Mutations in an antibody Fv directed at an HTH HARE-type domain-containing protein

The target is an HTH HARE-type domain-containing protein from a Deltaproteobacteria bacterium: MSIVVDILSAAEEPLHISEVIRRAGEQYNVTLDRESVVSAMIKRLKKGSTFVRTAPNTFCLKGKEG

The starting Fv, numbered sequentially along each chain, is: VH: EVQLVQSGAEVKKPGESLKISCKGSGYTSSYQLFGWVRQMPGKGLEWMGVILIDYNLIRYSPSFQGQVTISADKSISTAYLQWSSLKASDTAMYYCARQLGFGAPGGGGNAFDVWGKGTTVTVSS VL: QSVLTQPPSASGTPGQRVTISCSGSSSNIGSNNVYWYQQLPGTAPKLFIYRNNERPSGVPDRFSGSKSGTSASLAISGLRSEDEADYYCAAKPGNKPIWVFGTGTKVTVL

Modelled complex:
Amino acid sequence: MSIVVDILSAAEEPLHISEVIRRAGEQYNVTLDRESVVSAMIKRLKKGSTFVRTAPNTFCLKGKEG
Amino acid sequence: EVQLVQSGAEVKKPGESLKISCKGSGYTSSYQLFGWVRQMPGKGLEWMGVILIDYNLIRYSPSFQGQVTISADKSISTAYLQWSSLKASDTAMYYCARQLGFGAPGGGGNAFDVWGKGTTVTVSS
Amino acid sequence: QSVLTQPPSASGTPGQRVTISCSGSSSNIGSNNVYWYQQLPGTAPKLFIYRNNERPSGVPDRFSGSKSGTSASLAISGLRSEDEADYYCAAKPGNKPIWVFGTGTKVTVL
């Protein structure tokens, strides 16, 4: 999850989950499983923590959305 | 309004330790990414590193890795820059800055929208 | 360490157009957005351009930014005495949330 926070903090816009996964592979040499990472993000989102959804499958850090 | 208040000027000797602070106020968001910037006398700006307080995410610019410590106290919205042993070459102005996020008035995204006035550090024998 | 190279100085008379270049590489400017900061003498930097060519509220429209390939440019049209300052470009050198500044350009109004 720290890799996802790092990617979203560096991003110039909210990112679709496909782009998060692509950057994880390219920058961190880590293969993220889409279903696992989305499930983990939604758990935090439902608790009002860490992430917000700005569009379908598109996320940013909580507070960064404006 | 968002403001950054930096600690006062410091006059130190080589070998002494120092911790300077940058306190944020007036923000309405949990997104708190602070950056530290050095400006040596008569020289340009240099990024030292950043801290995202709520997630304890710290990233150093390569030339500053191992040279300084960036930390924070979330409970008082304060970021810190710390040296264990100052050198004369640490004499500089130190600014802190903060991102406001994508929806920020007058800017946004990964820009550093808000700047402190700076802390002058003088290290001389 | 800076990998973004700017001319050390630029000058013009009031009303002229002054441009400042910022030369980088594929890993920084080529892949990431460019920011510009103005630093008036004795003051903290102020954001003037973000995301290559966008202006924050309160920055005059005579300031414009552009990016092509691995280079960026800041243009000041209708130069005024209050524009006399140092100008820095900035960009991420990769995908992590860290930035580098350009070498800086002192603009002088003659």

All structures and binding outcomes described here are computed predictions, not measurements.

Round 1 puts glutamate in place of VH Gly109, tyrosine in place of VH Asn110, leucine in place of VL Asn33 and tryptophan in place of VL Lys92. The predicted grip on the target loosens sharply. The variant cannot be placed reliably, so only the old contacts offer clues. Asn110 hydrogen-bonds to target Lys64 and the backbone of Ala10 and Ala11, while Lys92 forms a salt bridge with target Glu12. Bulky aromatics probably cannot reproduce this polar network.

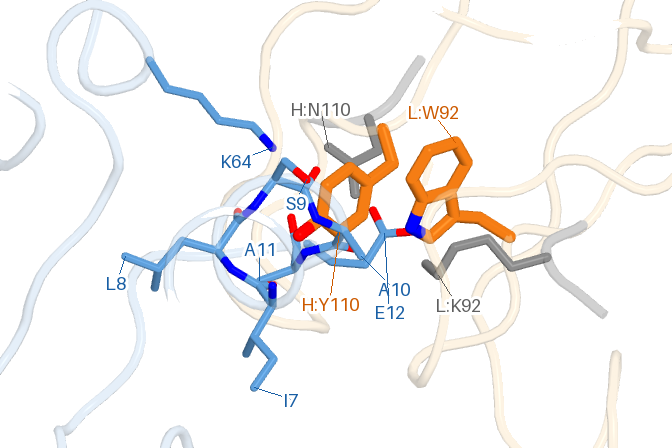
VH Asn110 to tyrosine and VL Lys92 to tryptophan, laid onto the earlier pose near target Ala10, Glu12 and Lys64, with old side chains gray, new ones orange and target residues blue. Here and below, any dashes link polar atoms that lie close in one sampled model; the description keeps to bonds found in a majority of the models.

Round 2 puts phenylalanine in place of VH Tyr31. The modelled complex seems about as tightly bound, and the starting design remains the running best. The ring still rests against target Leu61, Gly63 and Lys64. The hydrogen bond to Lys64 disappears, as does one from VH Tyr55 to the target Thr50 backbone, suggesting that neither is essential.

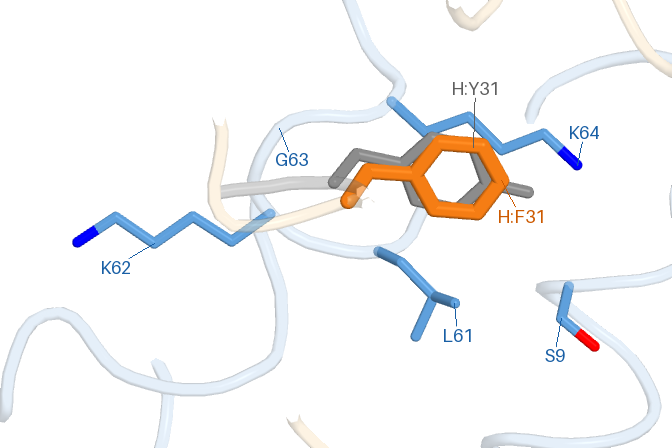
VH Tyr31 to phenylalanine, near target Leu61, Gly63 and Lys64.

Round 3 puts arginine in place of VH Leu52, leucine in place of VH Gln99, threonine in place of VH Gly101 and leucine in place of VL Lys96. Against the running best, the variant loses heavily on predicted affinity. All four original residues only graze the target, and the new binding arrangement is uncertain. Arginine may sit poorly beside hydrophobic target Val5 and Leu61.

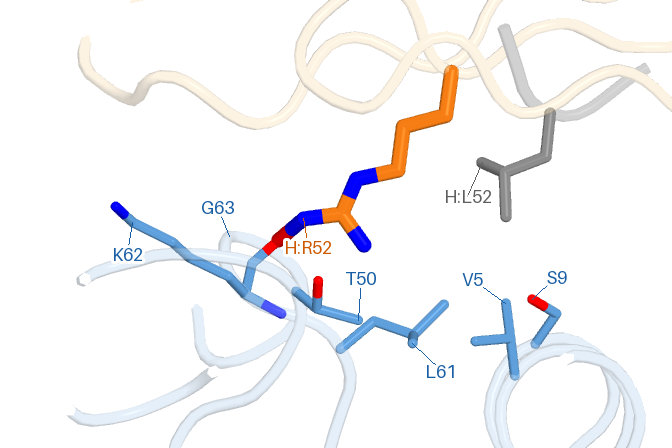
VH Leu52 to arginine, near target Val5, Ser9 and Leu61.

Round 4 puts alanine in place of VH Leu57, leucine in place of VH Gly109 and valine in place of VL Pro97. By the model's reckoning, the variant binds about as well as the running best, which stays. Both VH positions lose touch with the target, and Val97 keeps proline's contact with target Asp6 but not Ala10. VL Arg51 takes over from VL Lys92 in the salt bridge to target Glu12, and new hydrogen bonds to the backbone of target Lys62 and Glu65 may offset the losses.

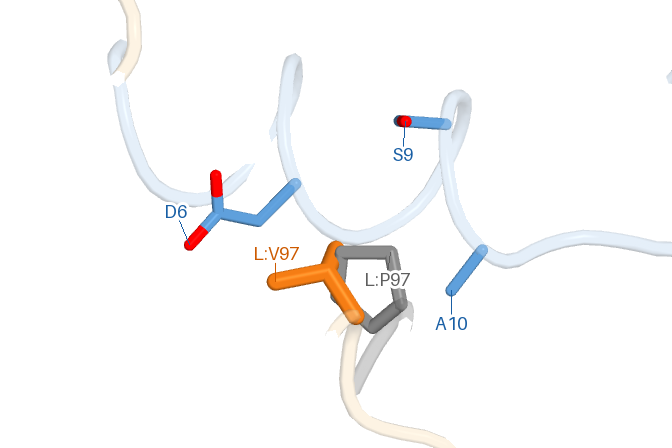
VL Pro97 to valine, near target Asp6 and Ala10.

Round 5 puts threonine in place of VH Ser29, tyrosine in place of VH Phe102, tryptophan in place of VH Gly109 and asparagine in place of VL Lys96. The binder's predicted hold loosens, and no dependable structure of the complex emerges. Phe102 lies across target Glu12, Glu13, Pro14 and Lys64, so extra bulk at VH 102 and 109 could crowd this patch.

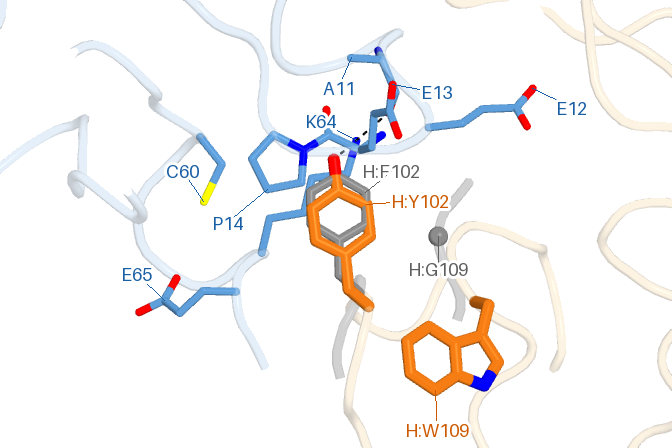
VH Phe102 to tyrosine and VH Gly109 to tryptophan, near target Glu12, Pro14 and Lys64.

Round 6 puts asparagine in place of VL Pro97. The predicted grip tightens greatly, and this variant becomes the running best. Proline touches target Asp6 and Ala10, whereas asparagine keeps only Ala10, and VH Tyr55 loses its bond to the target Thr50 backbone. These contacts do not explain the gain. A polar residue with a freer backbone may let CDR-L3 settle better against the target helix.

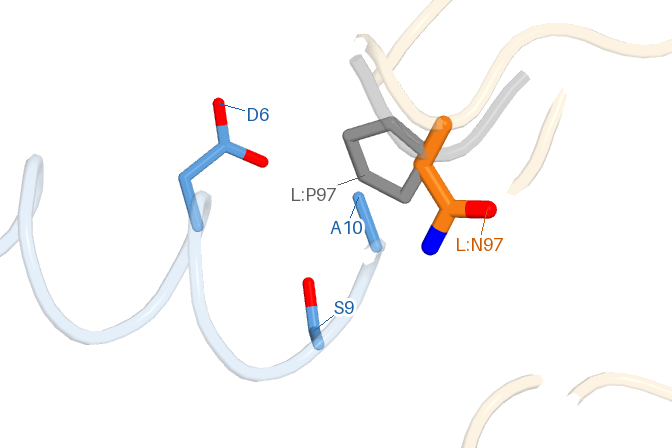
VL Pro97 to asparagine, near target Asp6, Ser9 and Ala10.

Round 7 puts leucine in place of VH Ser29, isoleucine in place of VH Ser30, histidine in place of VH Tyr55 and aspartate in place of VH Asn110. The modelled complex seems far more loosely bound. Ile30 trades a hydrogen bond to the target Lys62 backbone for simple packing. Asp110 gains a salt bridge with target Lys64 but, lacking an amide donor, loses the backbone bonds to Ala10 and Ala11. It also brings negative charge beside target Glu12, whose salt bridge with VL Lys92 disappears.

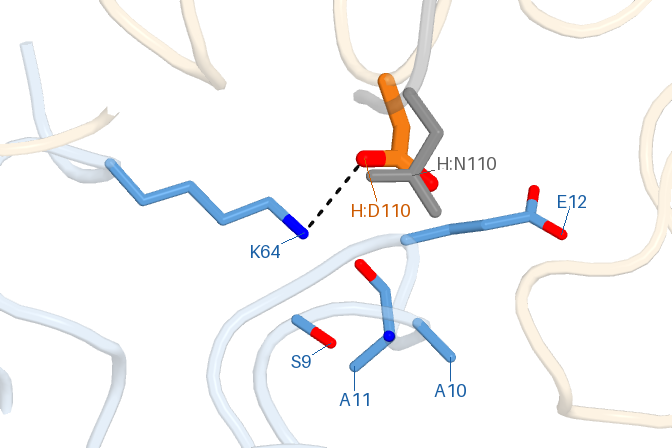
VH Asn110 to aspartate, near target Ala10, Ala11, Glu12 and Lys64.

Round 8 puts tryptophan in place of VH Tyr27, isoleucine in place of VH Phe102, leucine in place of VH Gly109 and aspartate in place of VL Asn95. The variant falls far behind the running best on predicted affinity. Ile102 loses contact with target Glu12 and Pro14, along with the backbone bond to Lys64, perhaps because it branches close to the main chain. VH Asn110 also loses its bonds to target Ala11 and Lys64. Asp95 reaches target Arg23, apparently without compensating.

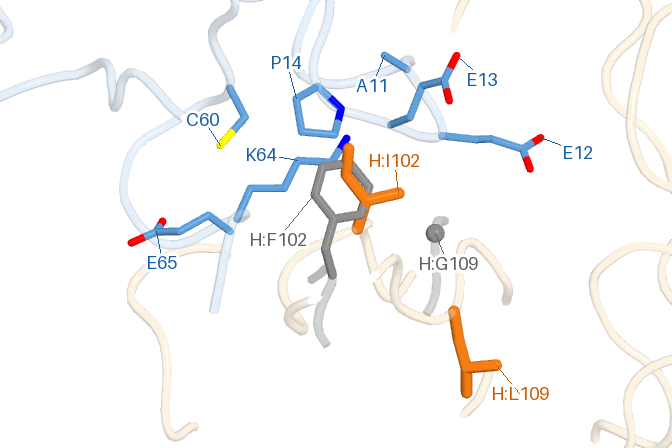
VH Phe102 to isoleucine and VH Gly109 to leucine, near target Glu12, Pro14 and Lys64.

Round 9 puts leucine in place of VH Ser30, histidine in place of VH Tyr55 and proline in place of VH Leu57. The model rates the variant a much weaker binder than the running best. His55 still meets target Val5 and Thr50, but Leu30 lacks serine's bond to the target Lys62 backbone, and Pro57 largely withdraws from target Val5 and Asp6. Either loss could contribute.

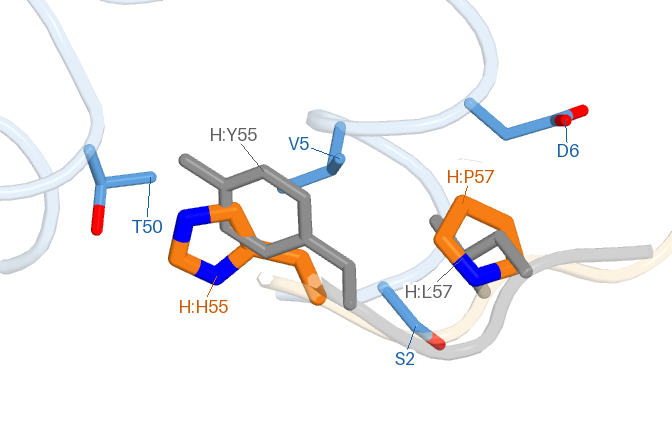
VH Tyr55 to histidine and VH Leu57 to proline, near target Val5, Asp6 and Thr50.

Round 10 puts phenylalanine in place of VH Tyr31, valine in place of VH Leu52, tyrosine in place of VL Asn33 and arginine in place of VL Asn97. The predicted hold loosens markedly. Arg97 adds a salt bridge with target Asp6 and a hydrogen bond to Ser9, and Tyr33 bonds to target Glu13, so the new contacts do not readily explain the drop. The larger side chains may disturb the fit, since VH Asn110 loses its bond to the target Ala10 backbone.

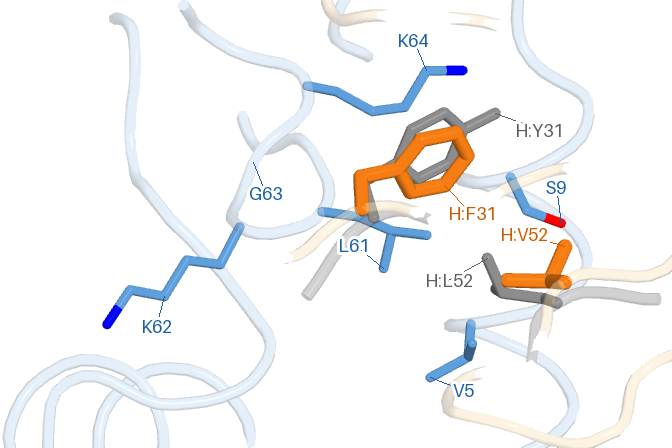
VH Tyr31 to phenylalanine and VH Leu52 to valine, near target Val5, Ser9 and Leu61.

Round 11 puts asparagine in place of VH Tyr27, glycine in place of VH Ser29, methionine in place of VH Leu52 and tryptophan in place of VH Tyr55. The computed grip loosens. Met52 makes fuller contact with target Val5 and Leu61, Trp55 keeps tyrosine's partners, and VH 27 and 29 lose only faint contacts with target Gly63. The cause is not apparent from these changes.

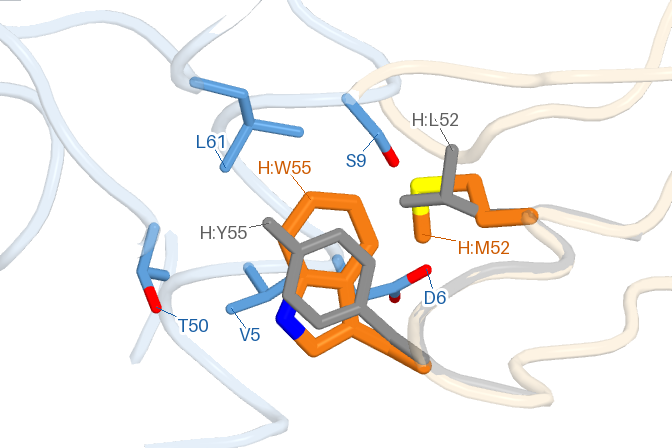
VH Tyr55 to tryptophan and VH Leu52 to methionine, near target Val5, Thr50 and Leu61.

Round 12 puts isoleucine in place of VH Leu57. The modelled complex seems about as tightly bound, and the running best keeps leucine. Both isomers lie against target Val5 and Asp6, suggesting that their branching matters little here.

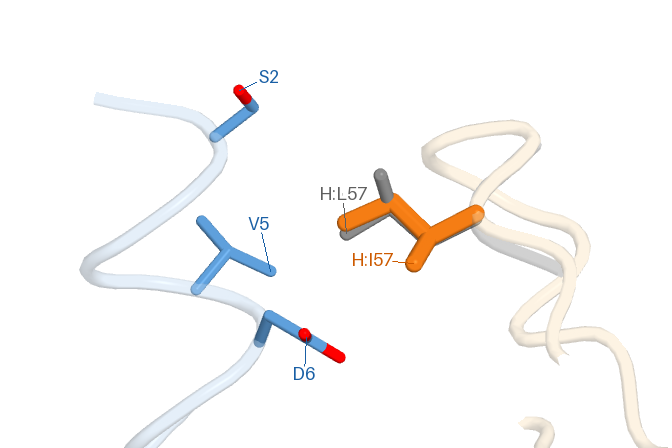
VH Leu57 to isoleucine, near target Val5 and Asp6.

Round 13 puts phenylalanine in place of VH Tyr31, phenylalanine in place of VH Tyr55 and serine in place of VL Lys96. The variant wins on predicted affinity and becomes the running best. Phe31 gives up contact with target Ser9 and the bond to Lys64, but both rings keep their main packing. Ser96 eases away from target Gln27, and neighbouring VL Asn97 gains a bond to the target Ser9 backbone. Phe31 alone makes little difference in round 2, so the gain may come from the other mutations or the combination.

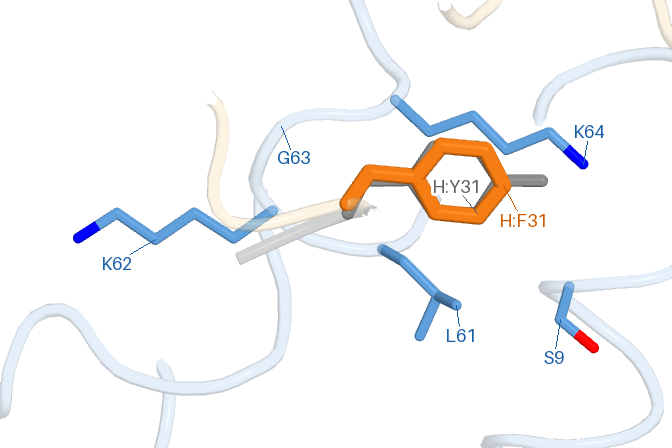
VH Tyr31 to phenylalanine, near target Ser9, Leu61 and Lys64.

Round 14 puts asparagine in place of VH Ser30, glutamate in place of VH Phe31, histidine in place of VH Leu57 and proline in place of VH Asn110. By the model's reckoning, the variant is far weaker than the running best. Asn30 and Pro110 lose their predecessors' hydrogen bonds to the target, while charged Glu31 leaves target Leu61, Gly63 and Lys64 for Lys62. CDR-L3 loses contacts too. A new bond from His57 to target Asp6 seems insufficient to compensate.

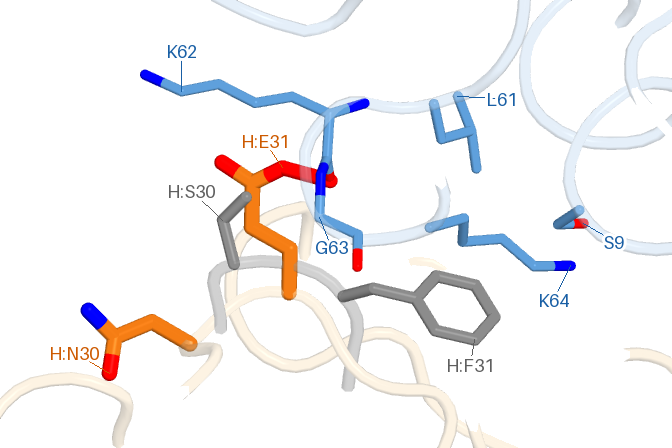
VH Phe31 to glutamate and VH Ser30 to asparagine, near target Leu61, Lys62 and Lys64.

Round 15 puts threonine in place of VH Ser30, leucine in place of VH Phe102, arginine in place of VL Lys92 and valine in place of VL Pro93. The predicted hold tightens, and all four mutations are kept. Thr30 preserves the bond to the target Lys62 backbone, and Leu102 retains all of phenylalanine's contacts. Arg92 keeps the target Ala10 backbone bond and Glu12 salt bridge while adding packing against Glu12. Val93 makes no lasting contact. Arginine's broader charged group may help, but no mutation is tested alone.

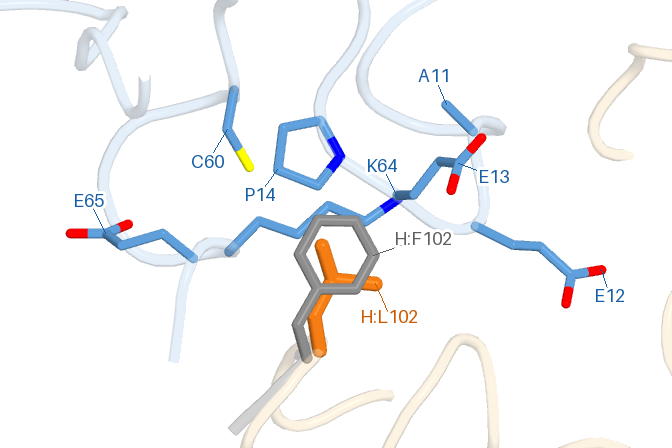
VH Phe102 to leucine, near target Glu12, Glu13, Pro14 and Lys64.

The round 15 variant is the overall best, predicted to bind far better than the starting design through a confidently modelled interface: VH: EVQLVQSGAEVKKPGESLKISCKGSGYTSTFQLFGWVRQMPGKGLEWMGVILIDFNLIRYSPSFQGQVTISADKSISTAYLQWSSLKASDTAMYYCARQLGLGAPGGGGNAFDVWGKGTTVTVSS VL: QSVLTQPPSASGTPGQRVTISCSGSSSNIGSNNVYWYQQLPGTAPKLFIYRNNERPSGVPDRFSGSKSGTSASLAISGLRSEDEADYYCAARVGNSNIWVFGTGTKVTVL

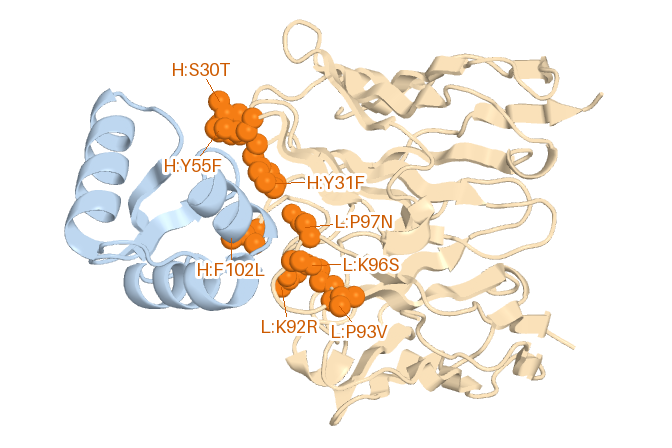
The final complex, with the target pale blue, the binder pale orange and side chains that differ from the start as orange spheres.

The predictions favor a polar network around target Ser9 to Glu12. VH Asn110 bonds to the Ala10 and Ala11 backbone and to Lys64, while Glu12 takes a positive charge from VL Arg92 and hydrogen bonds from VL Asn33 and Tyr35. Asparagine at VL 97, beside target Ser9 and Ala10, is the only mutation shown to help on its own. Nearby, VH Arg59 and VL Asn95 bond to target Tyr28 and Glu26, respectively.

Around this network, the predictions favor a small hydroxyl side chain at VH 30 for the target Lys62 backbone, phenylalanine at VH 31 and 55 against target Leu61 and Val5, leucine or isoleucine at VH 57, and leucine or phenylalanine at VH 102 over target Pro14 and Lys64. They argue against replacing VH Asn110, putting large aliphatic residues at VH 30 or charge at VH 31, and gaining salt bridges at the cost of backbone hydrogen bonds, although these cautions all come from combined mutations.